Nanobody design against an anti-sigma factor antagonist from Bacteroidota

Target sequence: MINTEKRGRIEIVSLTESKLNALTAETFREEVTLLFSENNSRVIINLTGVDYIDSTGFGALLSLLRVAKNNYGMLKLCSPEEPVKKIFSTLHLDSIFEIYSNLDECLKSFS

Starting nanobody, numbered sequentially along the chain: QVQLQESGGGLVQPGGSLRLSCAASGTIGEDNMMGWYRQAPGKERELVASIVSGISTNYAESVEGRFTISRDNVKNTLYLQMNSLKPEDTAMYYCRDLNRDSWGQGTQVTVSS

Folding the sequences together gives this model.
């Protein structure tokens, strides 16, 4: 469901699917949750190539934000494409998540 | 299916206070984003406040500092404490579970001098 890349202490997550919905959200949540197994984990979800997120999908993201908080970790999002940006704006998710326009800006936010 | 029912609306004078409640008929997930919306006559429904329990709260600029959203996870109840009410707060107020996209029936708040 996901690919991961590590840069220093930061885990960068990419989806292998273009949709975060009822078919994919649970597996995605479970796999990313494992990245918070130790305290103070730093995780970026790179939304490049994701063109659809429904209520199940953003529910998975909210669950991961709680997992991060409970483990004193950090969860940030980057590179949302236009359909996803509209969903975040409409649902005010951009006030809850730290969202960056691209991976480089998201990486800089940790320094 | 979980149903949402608002209560606590009514007629109040400017400067007064009301506390709205939204009771859920079953368990609402702790991670769910819950919100209060309002719709004044002739206007579109707008977000007033939202909460993700223990993580964040968000308020419309027009109500910030006056309204407080909270949630009791044991009682499965969402609250909106509304202080310093103004005539422009007059609206039908709706509770929403944003994760399930489910709405309550609404409770009327009328602020009249």

All structures and binding effects here were computed, and would need experiments to confirm them.

The first variant combined M33→W in CDR1 with I55→V in CDR2. M33 had packed against target I96, and I55 against target L65 and R66. Against the starting design, the predicted advantage lay with the start, which remained the working design. The variant had no reliable pose, so contacts could not show which mutation was responsible.

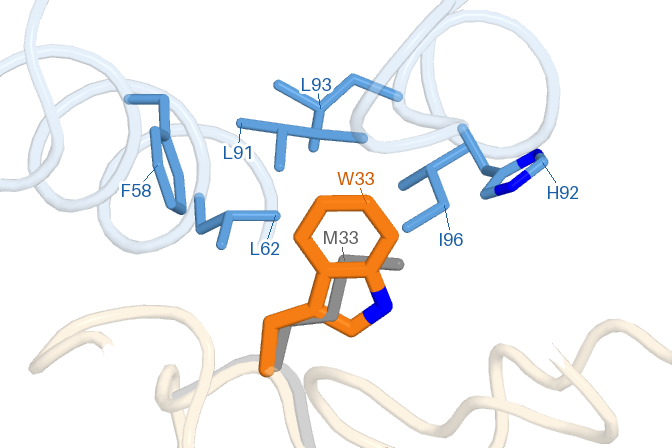
M33→W laid onto the earlier pose near target F58, L62, L91 and L93, with the old side chain gray, the new one orange and target residues blue. These views use one predicted model apiece and draw its polar contacts as dashes; the text counts only contacts that most of the models share.

Next, M33→W was joined by S56→G and N58→A in CDR2. M33 had rested on target I96, S56 had grazed the same residue, and N58 had brushed target H92 and S95. Predicted affinity rose sharply, and this became the working design. W33 packed against target F58, L62, L91 and L93, A58 met I96, and G56 made no steady contact. The binder's framework L47 gained packing on L91 and a backbone hydrogen bond to H92, and its I55 reached L62. Its E30 lost target R66, and its D31 stopped packing on target S63. The large indole plausibly suited this hydrophobic patch, but W33 had also been in the first variant, so its partners probably mattered.

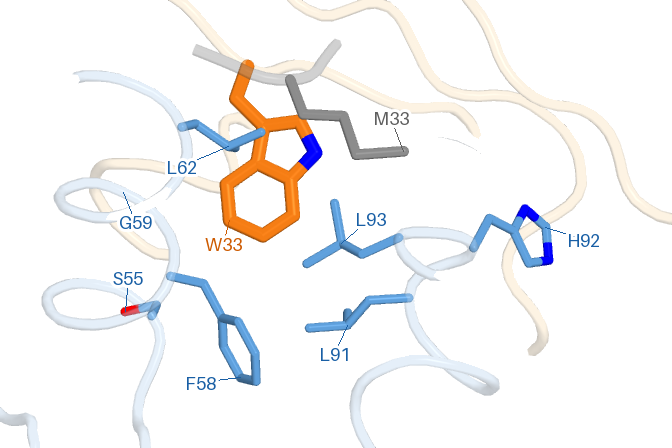
M33→W among target F58, G59, L62, L91 and L93.

D31→Y and N32→I changed CDR1, where D31 had formed a salt bridge with target R66 and N32 had only skimmed it. The pair was expected to weaken binding and was dropped. I32 packed on R66, but Y31 had no steady contact, and the binder lost its L47 hydrogen bond to H92 and its I55 contact with L62. The new packing apparently did not offset these losses.

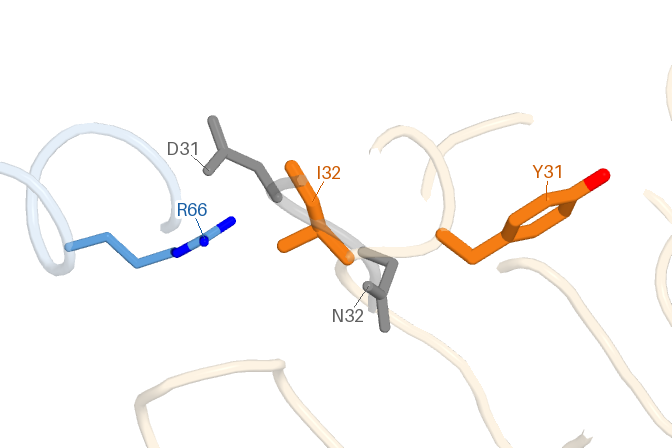
D31→Y and N32→I beside target R66, with the old binder laid onto the new pose.

S53→D and I55→V in CDR2 came with L98→Q in CDR3. S53 had made a backbone hydrogen bond to target R66, I55 had packed on target L62, L65 and R66, and L98 had lightly touched target S55 and L91. Relative to the working design, the modelled variant probably bound worse, and it was set aside. D53 kept the hydrogen bond without adding a salt bridge, V55 lost L62, and Q98 lost L91. Binder A58 gained H92, while L47 lost its hydrogen bond there. A polar glutamine near a target leucine was one possible cost.

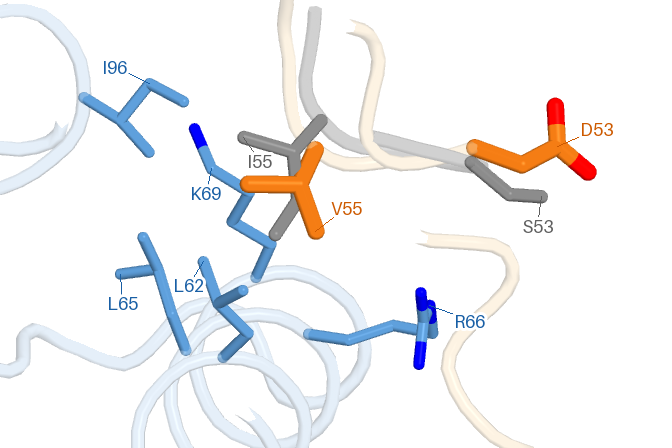
I55→V and S53→D near target L62, L65, R66 and K69.

The binder then received S53→H, T57→G and N99→F. S53 had hydrogen-bonded to target R66, while T57 in CDR2 and N99 in CDR3 had grazed target I96 and S55, respectively. With these in place, predicted binding fell steeply, and none was kept. H53 retained the backbone bond, G57 had no steady contact, and F99 packed on target G59. These modest changes did not explain so large a drop.

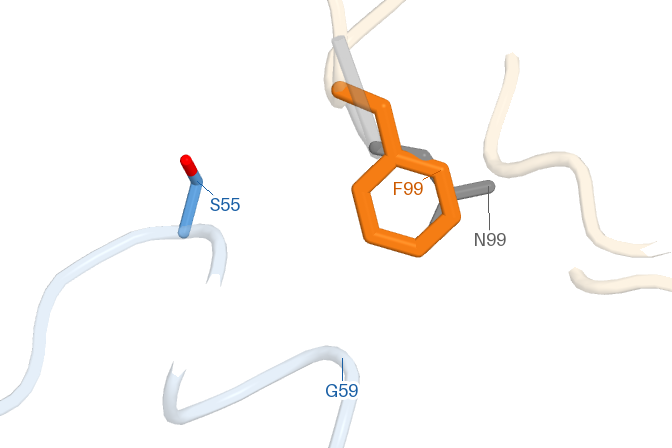
N99→F near target S55 and G59.

D31→G and W33→S replaced the binder's salt bridge partner for target R66 and its ring on target F58, L62, L91 and L93. In the computed comparison, the working design held a wide advantage and stayed. No dependable pose emerged. Serine would leave most of the hydrophobic patch uncovered, although the missing aspartate may have contributed.

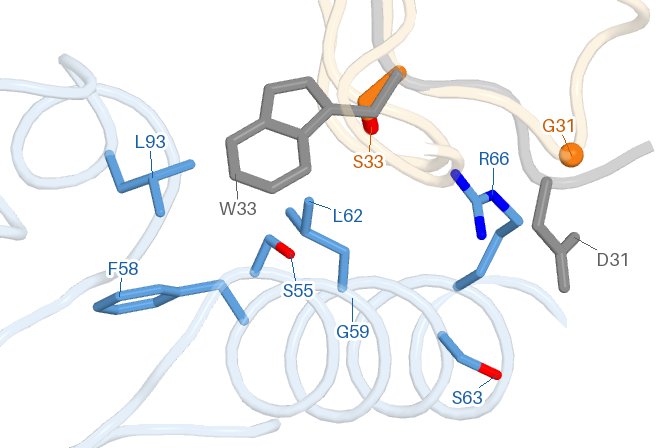
W33→S and D31→G laid onto the earlier pose near target F58, L62, R66 and L93.

Y59→R was tried alone, at a CDR2 position that had just reached target H92. Predicted affinity stayed about level, and the working design kept Y59. R59 touched H92 just as lightly, suggesting a peripheral position. Binder D31 lost its salt bridge to R66, so that bridge seemed dispensable.

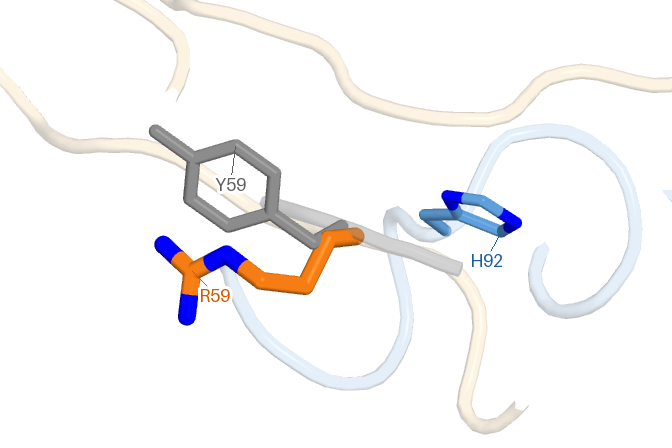
Y59→R beside target H92.

N32→W and I55→Y put aromatic rings where the binder had skimmed target R66 and packed on target L62, L65 and R66, respectively. The prediction pointed to much weaker binding, and both were discarded. The complex could not be placed with confidence. Either ring may have been too bulky against this target helix.

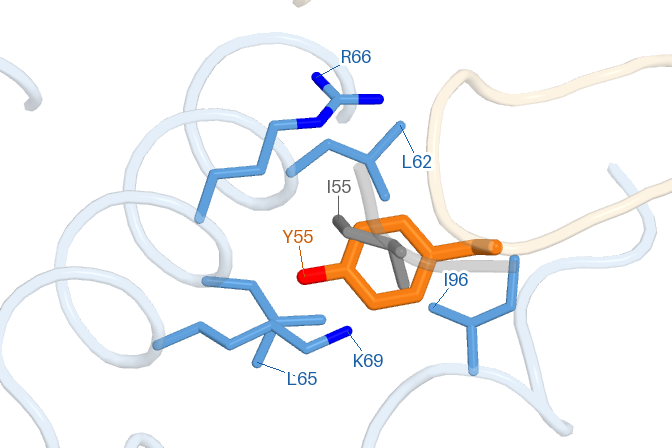
I55→Y near target L62, L65, R66 and K69.

S50→E changed a CDR2 residue that had made no steady target contact. By the prediction, this variant probably bound better, and it became the working design. E50 lightly touched target L91, H92 and L93. Its greater reach may have allowed a favorable polar interaction near H92, but no hydrogen bond or salt bridge appeared, so the contacts explained the gain only in part.

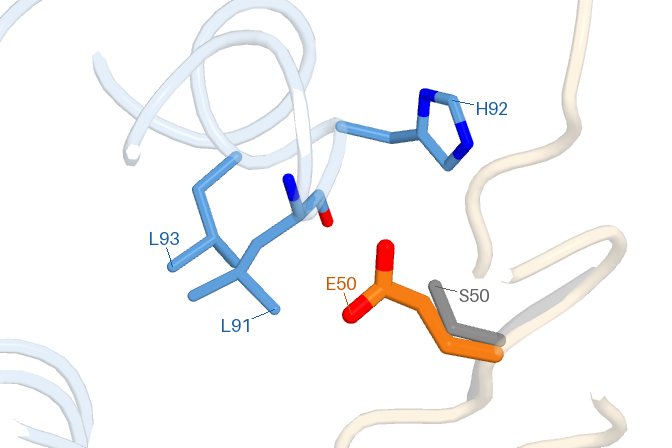
S50→E beside target L91, H92 and L93.

W33→N, A58→I and Y59→L followed. W33 had covered the target's hydrophobic patch, A58 had packed on target I96, and Y59 had brushed target H92. With all three in place, computed binding dropped heavily, and the working design was retained. There was no trustworthy pose. A small polar amide seemed a poor substitute for the indole, and the branched isoleucine may have crowded its site.

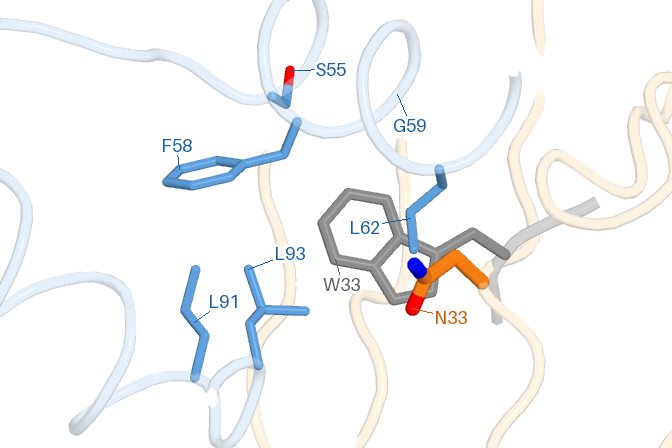
W33→N near target F58, L62, L91 and L93.

V52→P, G54→P and Y59→S all fell in CDR2. V52 had packed on target L62, while G54 and Y59 had lain at the fringe of target K69 and H92. The predicted advantage went overwhelmingly to the working design, which stood. The variant found no convincing pose. Proline restricts the backbone and lacks an amide hydrogen, so two of them could have distorted the loop.

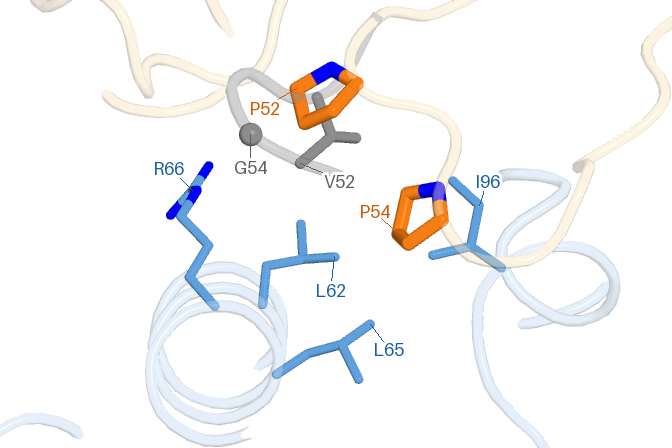
V52→P and G54→P laid onto the earlier pose near target L62, L65 and R66.

N32→D and A58→N altered the binder's slight contact with target R66 and its packing on target I96. Expected affinity fell far below that of the working design, and neither was adopted. The pose was unresolved. Asparagine had occupied position 58 at the start, but might no longer have fitted once W33 was in place; the effect of D32 could not be separated.

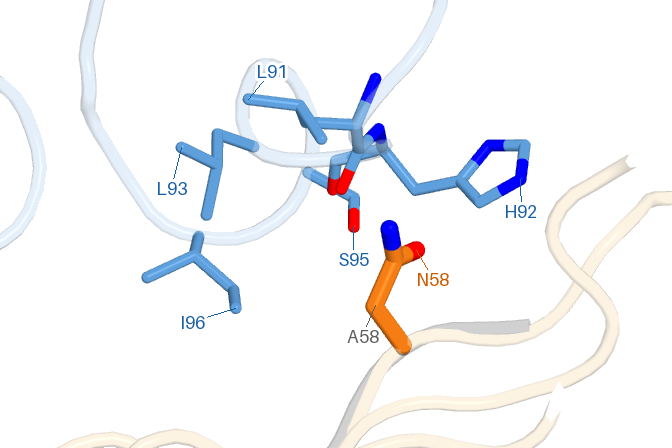
A58→N laid onto the earlier pose near target H92, S95 and I96.

S53→T and A58→R changed the binder residues that had hydrogen-bonded to target R66 and packed on target I96. There was reason to expect much weaker binding from the prediction, so the working design stayed. No firm pose was obtained. A long, charged arginine seemed ill suited to the space a methyl group had filled, though threonine could have shared the blame.

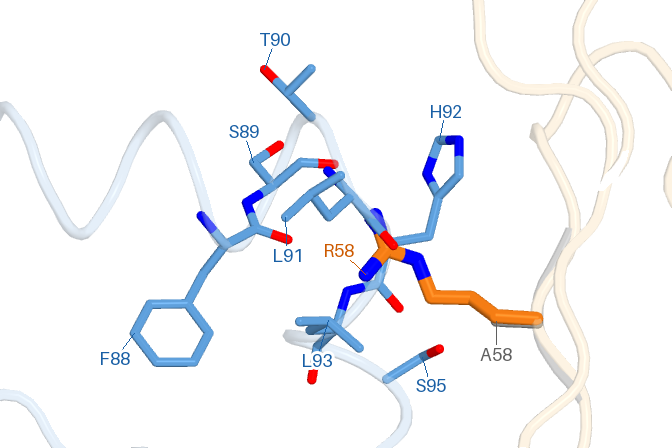
A58→R laid onto the earlier pose near target L91, H92, L93 and S95.

N32→R and W33→R replaced neighboring CDR1 residues, one of which had grazed target R66 while the other lay on target F58, L62, L91 and L93. The modelled variant probably bound far worse than the working design and was abandoned. Its placement was uncertain. Burying a charge among hydrophobic side chains is costly, and R32 might also have repelled R66.

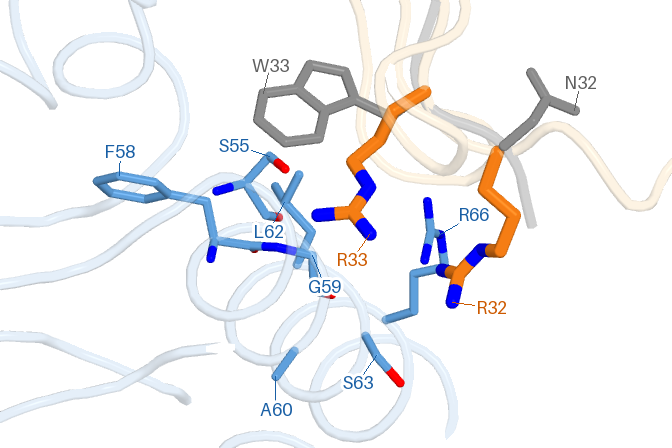
W33→R and N32→R laid onto the earlier pose near target F58, L62 and R66.

A58→Q was the sole mutation in the next variant, at the binder alanine that had packed on target I96. With glutamine in place, predicted binding fell a long way, and A58 was kept. This one change sufficed to remove any reliable pose. Together with the isoleucine, asparagine and arginine variants, it suggested that this binding arrangement left little room at position 58.

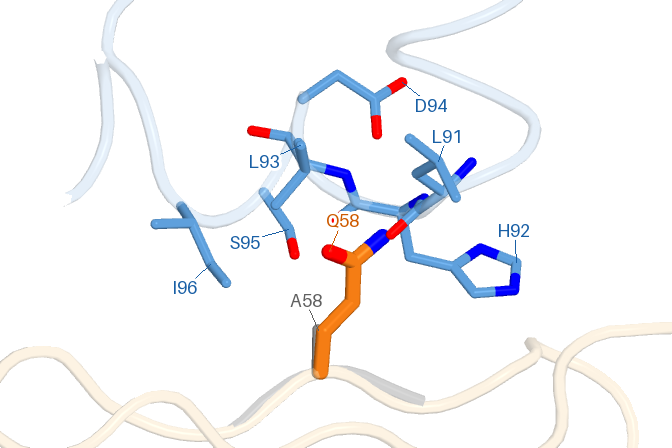
A58→Q laid onto the earlier pose near target H92, S95 and I96.

E50→W, S53→Q and I55→W enlarged three CDR2 residues. E50 had skimmed target L91, H92 and L93, S53 had hydrogen-bonded to target R66, and I55 had packed on target L62, L65 and R66. The computed comparison strongly favored the working design, which was unchanged. No credible pose resulted. Crowding was a plausible cause, as with Y55 earlier, but no single mutation could be blamed.

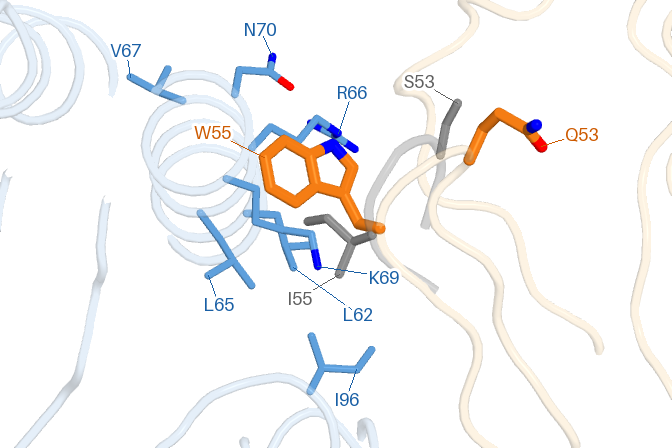
I55→W and S53→Q laid onto the earlier pose near target L65, R66, K69 and N70.

W33→K was paired with A58→N, changing the binder's contacts with the target's hydrophobic patch and with target I96. Predicted affinity declined severely, and the pair was rejected. Again the pose was undetermined. Lysine would bring charge onto a nonpolar surface, and asparagine would add bulk at an apparently tight site.

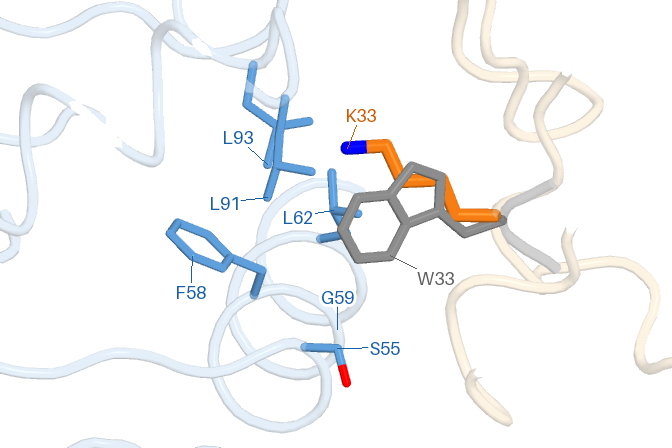
W33→K laid onto the earlier pose near target F58, L62, L91 and L93.

I55→V was combined with L98→F. I55 had packed on target L62, L65 and R66, and L98 had lightly touched target S55 and L91. The pair was expected to strengthen binding and became the working design. V55 kept L65 and R66 but lost L62, and F98 made the same light contacts as leucine, so the contacts did not account for the gain. Since V55 had also appeared in two variants predicted to bind worse, the hydrophobic ring at 98 was a reasonable candidate, though it was never tested alone.

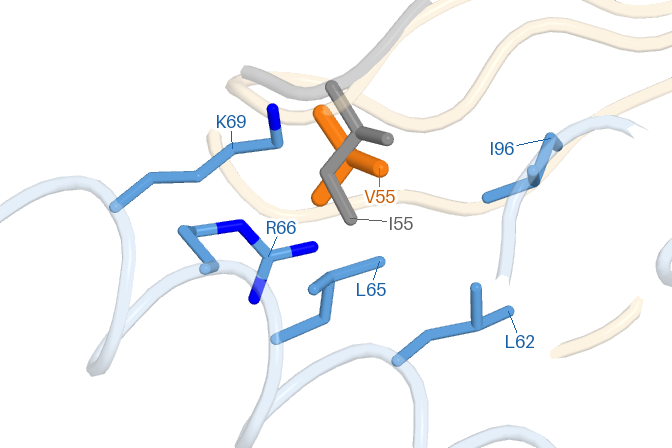
I55→V near target L62, L65 and R66.

This was the best design overall, carrying M33→W, S50→E, I55→V, S56→G, N58→A and L98→F. It had a confidently modelled interface and was predicted to bind far better than the start.

Final sequence: QVQLQESGGGLVQPGGSLRLSCAASGTIGEDNWMGWYRQAPGKERELVAEIVSGVGTAYAESVEGRFTISRDNVKNTLYLQMNSLKPEDTAMYYCRDFNRDSWGQGTQVTVSS

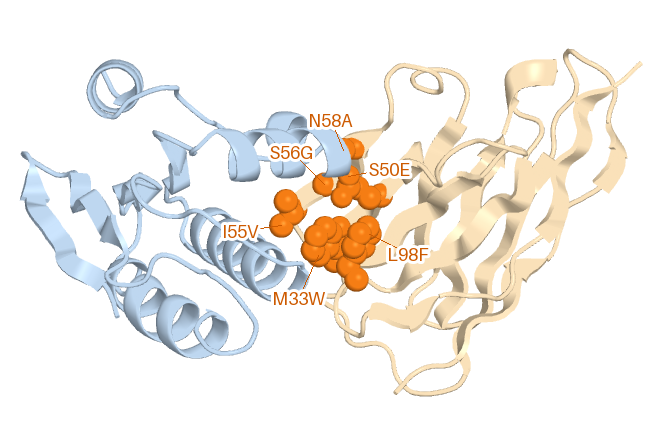
The final complex, with the target pale blue, the binder pale orange and the side chains that differ from the start as orange spheres.

For this target, the predictions favored a large aromatic side chain, tryptophan, at binder position 33, covering target F58, G59, L62, L91 and L93. They favored a small residue at binder 58, with alanine lying against target H92 and I96, alongside framework L47 on target L91 and H92. Along the target helix, compact aliphatic residues suited binder positions 52 and 55, with V52 on L62 and V55 on L65 and R66. Target R66 was also held by a backbone hydrogen bond from binder S53 and by packing from D31, with no apparent need for a salt bridge. At the rim, glutamate was preferred to serine at binder 50, and phenylalanine at 98 was favored in combination with V55.

The clearest thing to avoid was enlarging binder position 58, where glutamine alone was predicted to be very damaging. The predictions also disfavored polar or charged residues at 33, aromatic rings at 55 and prolines in CDR2, although each of these was seen only alongside other mutations.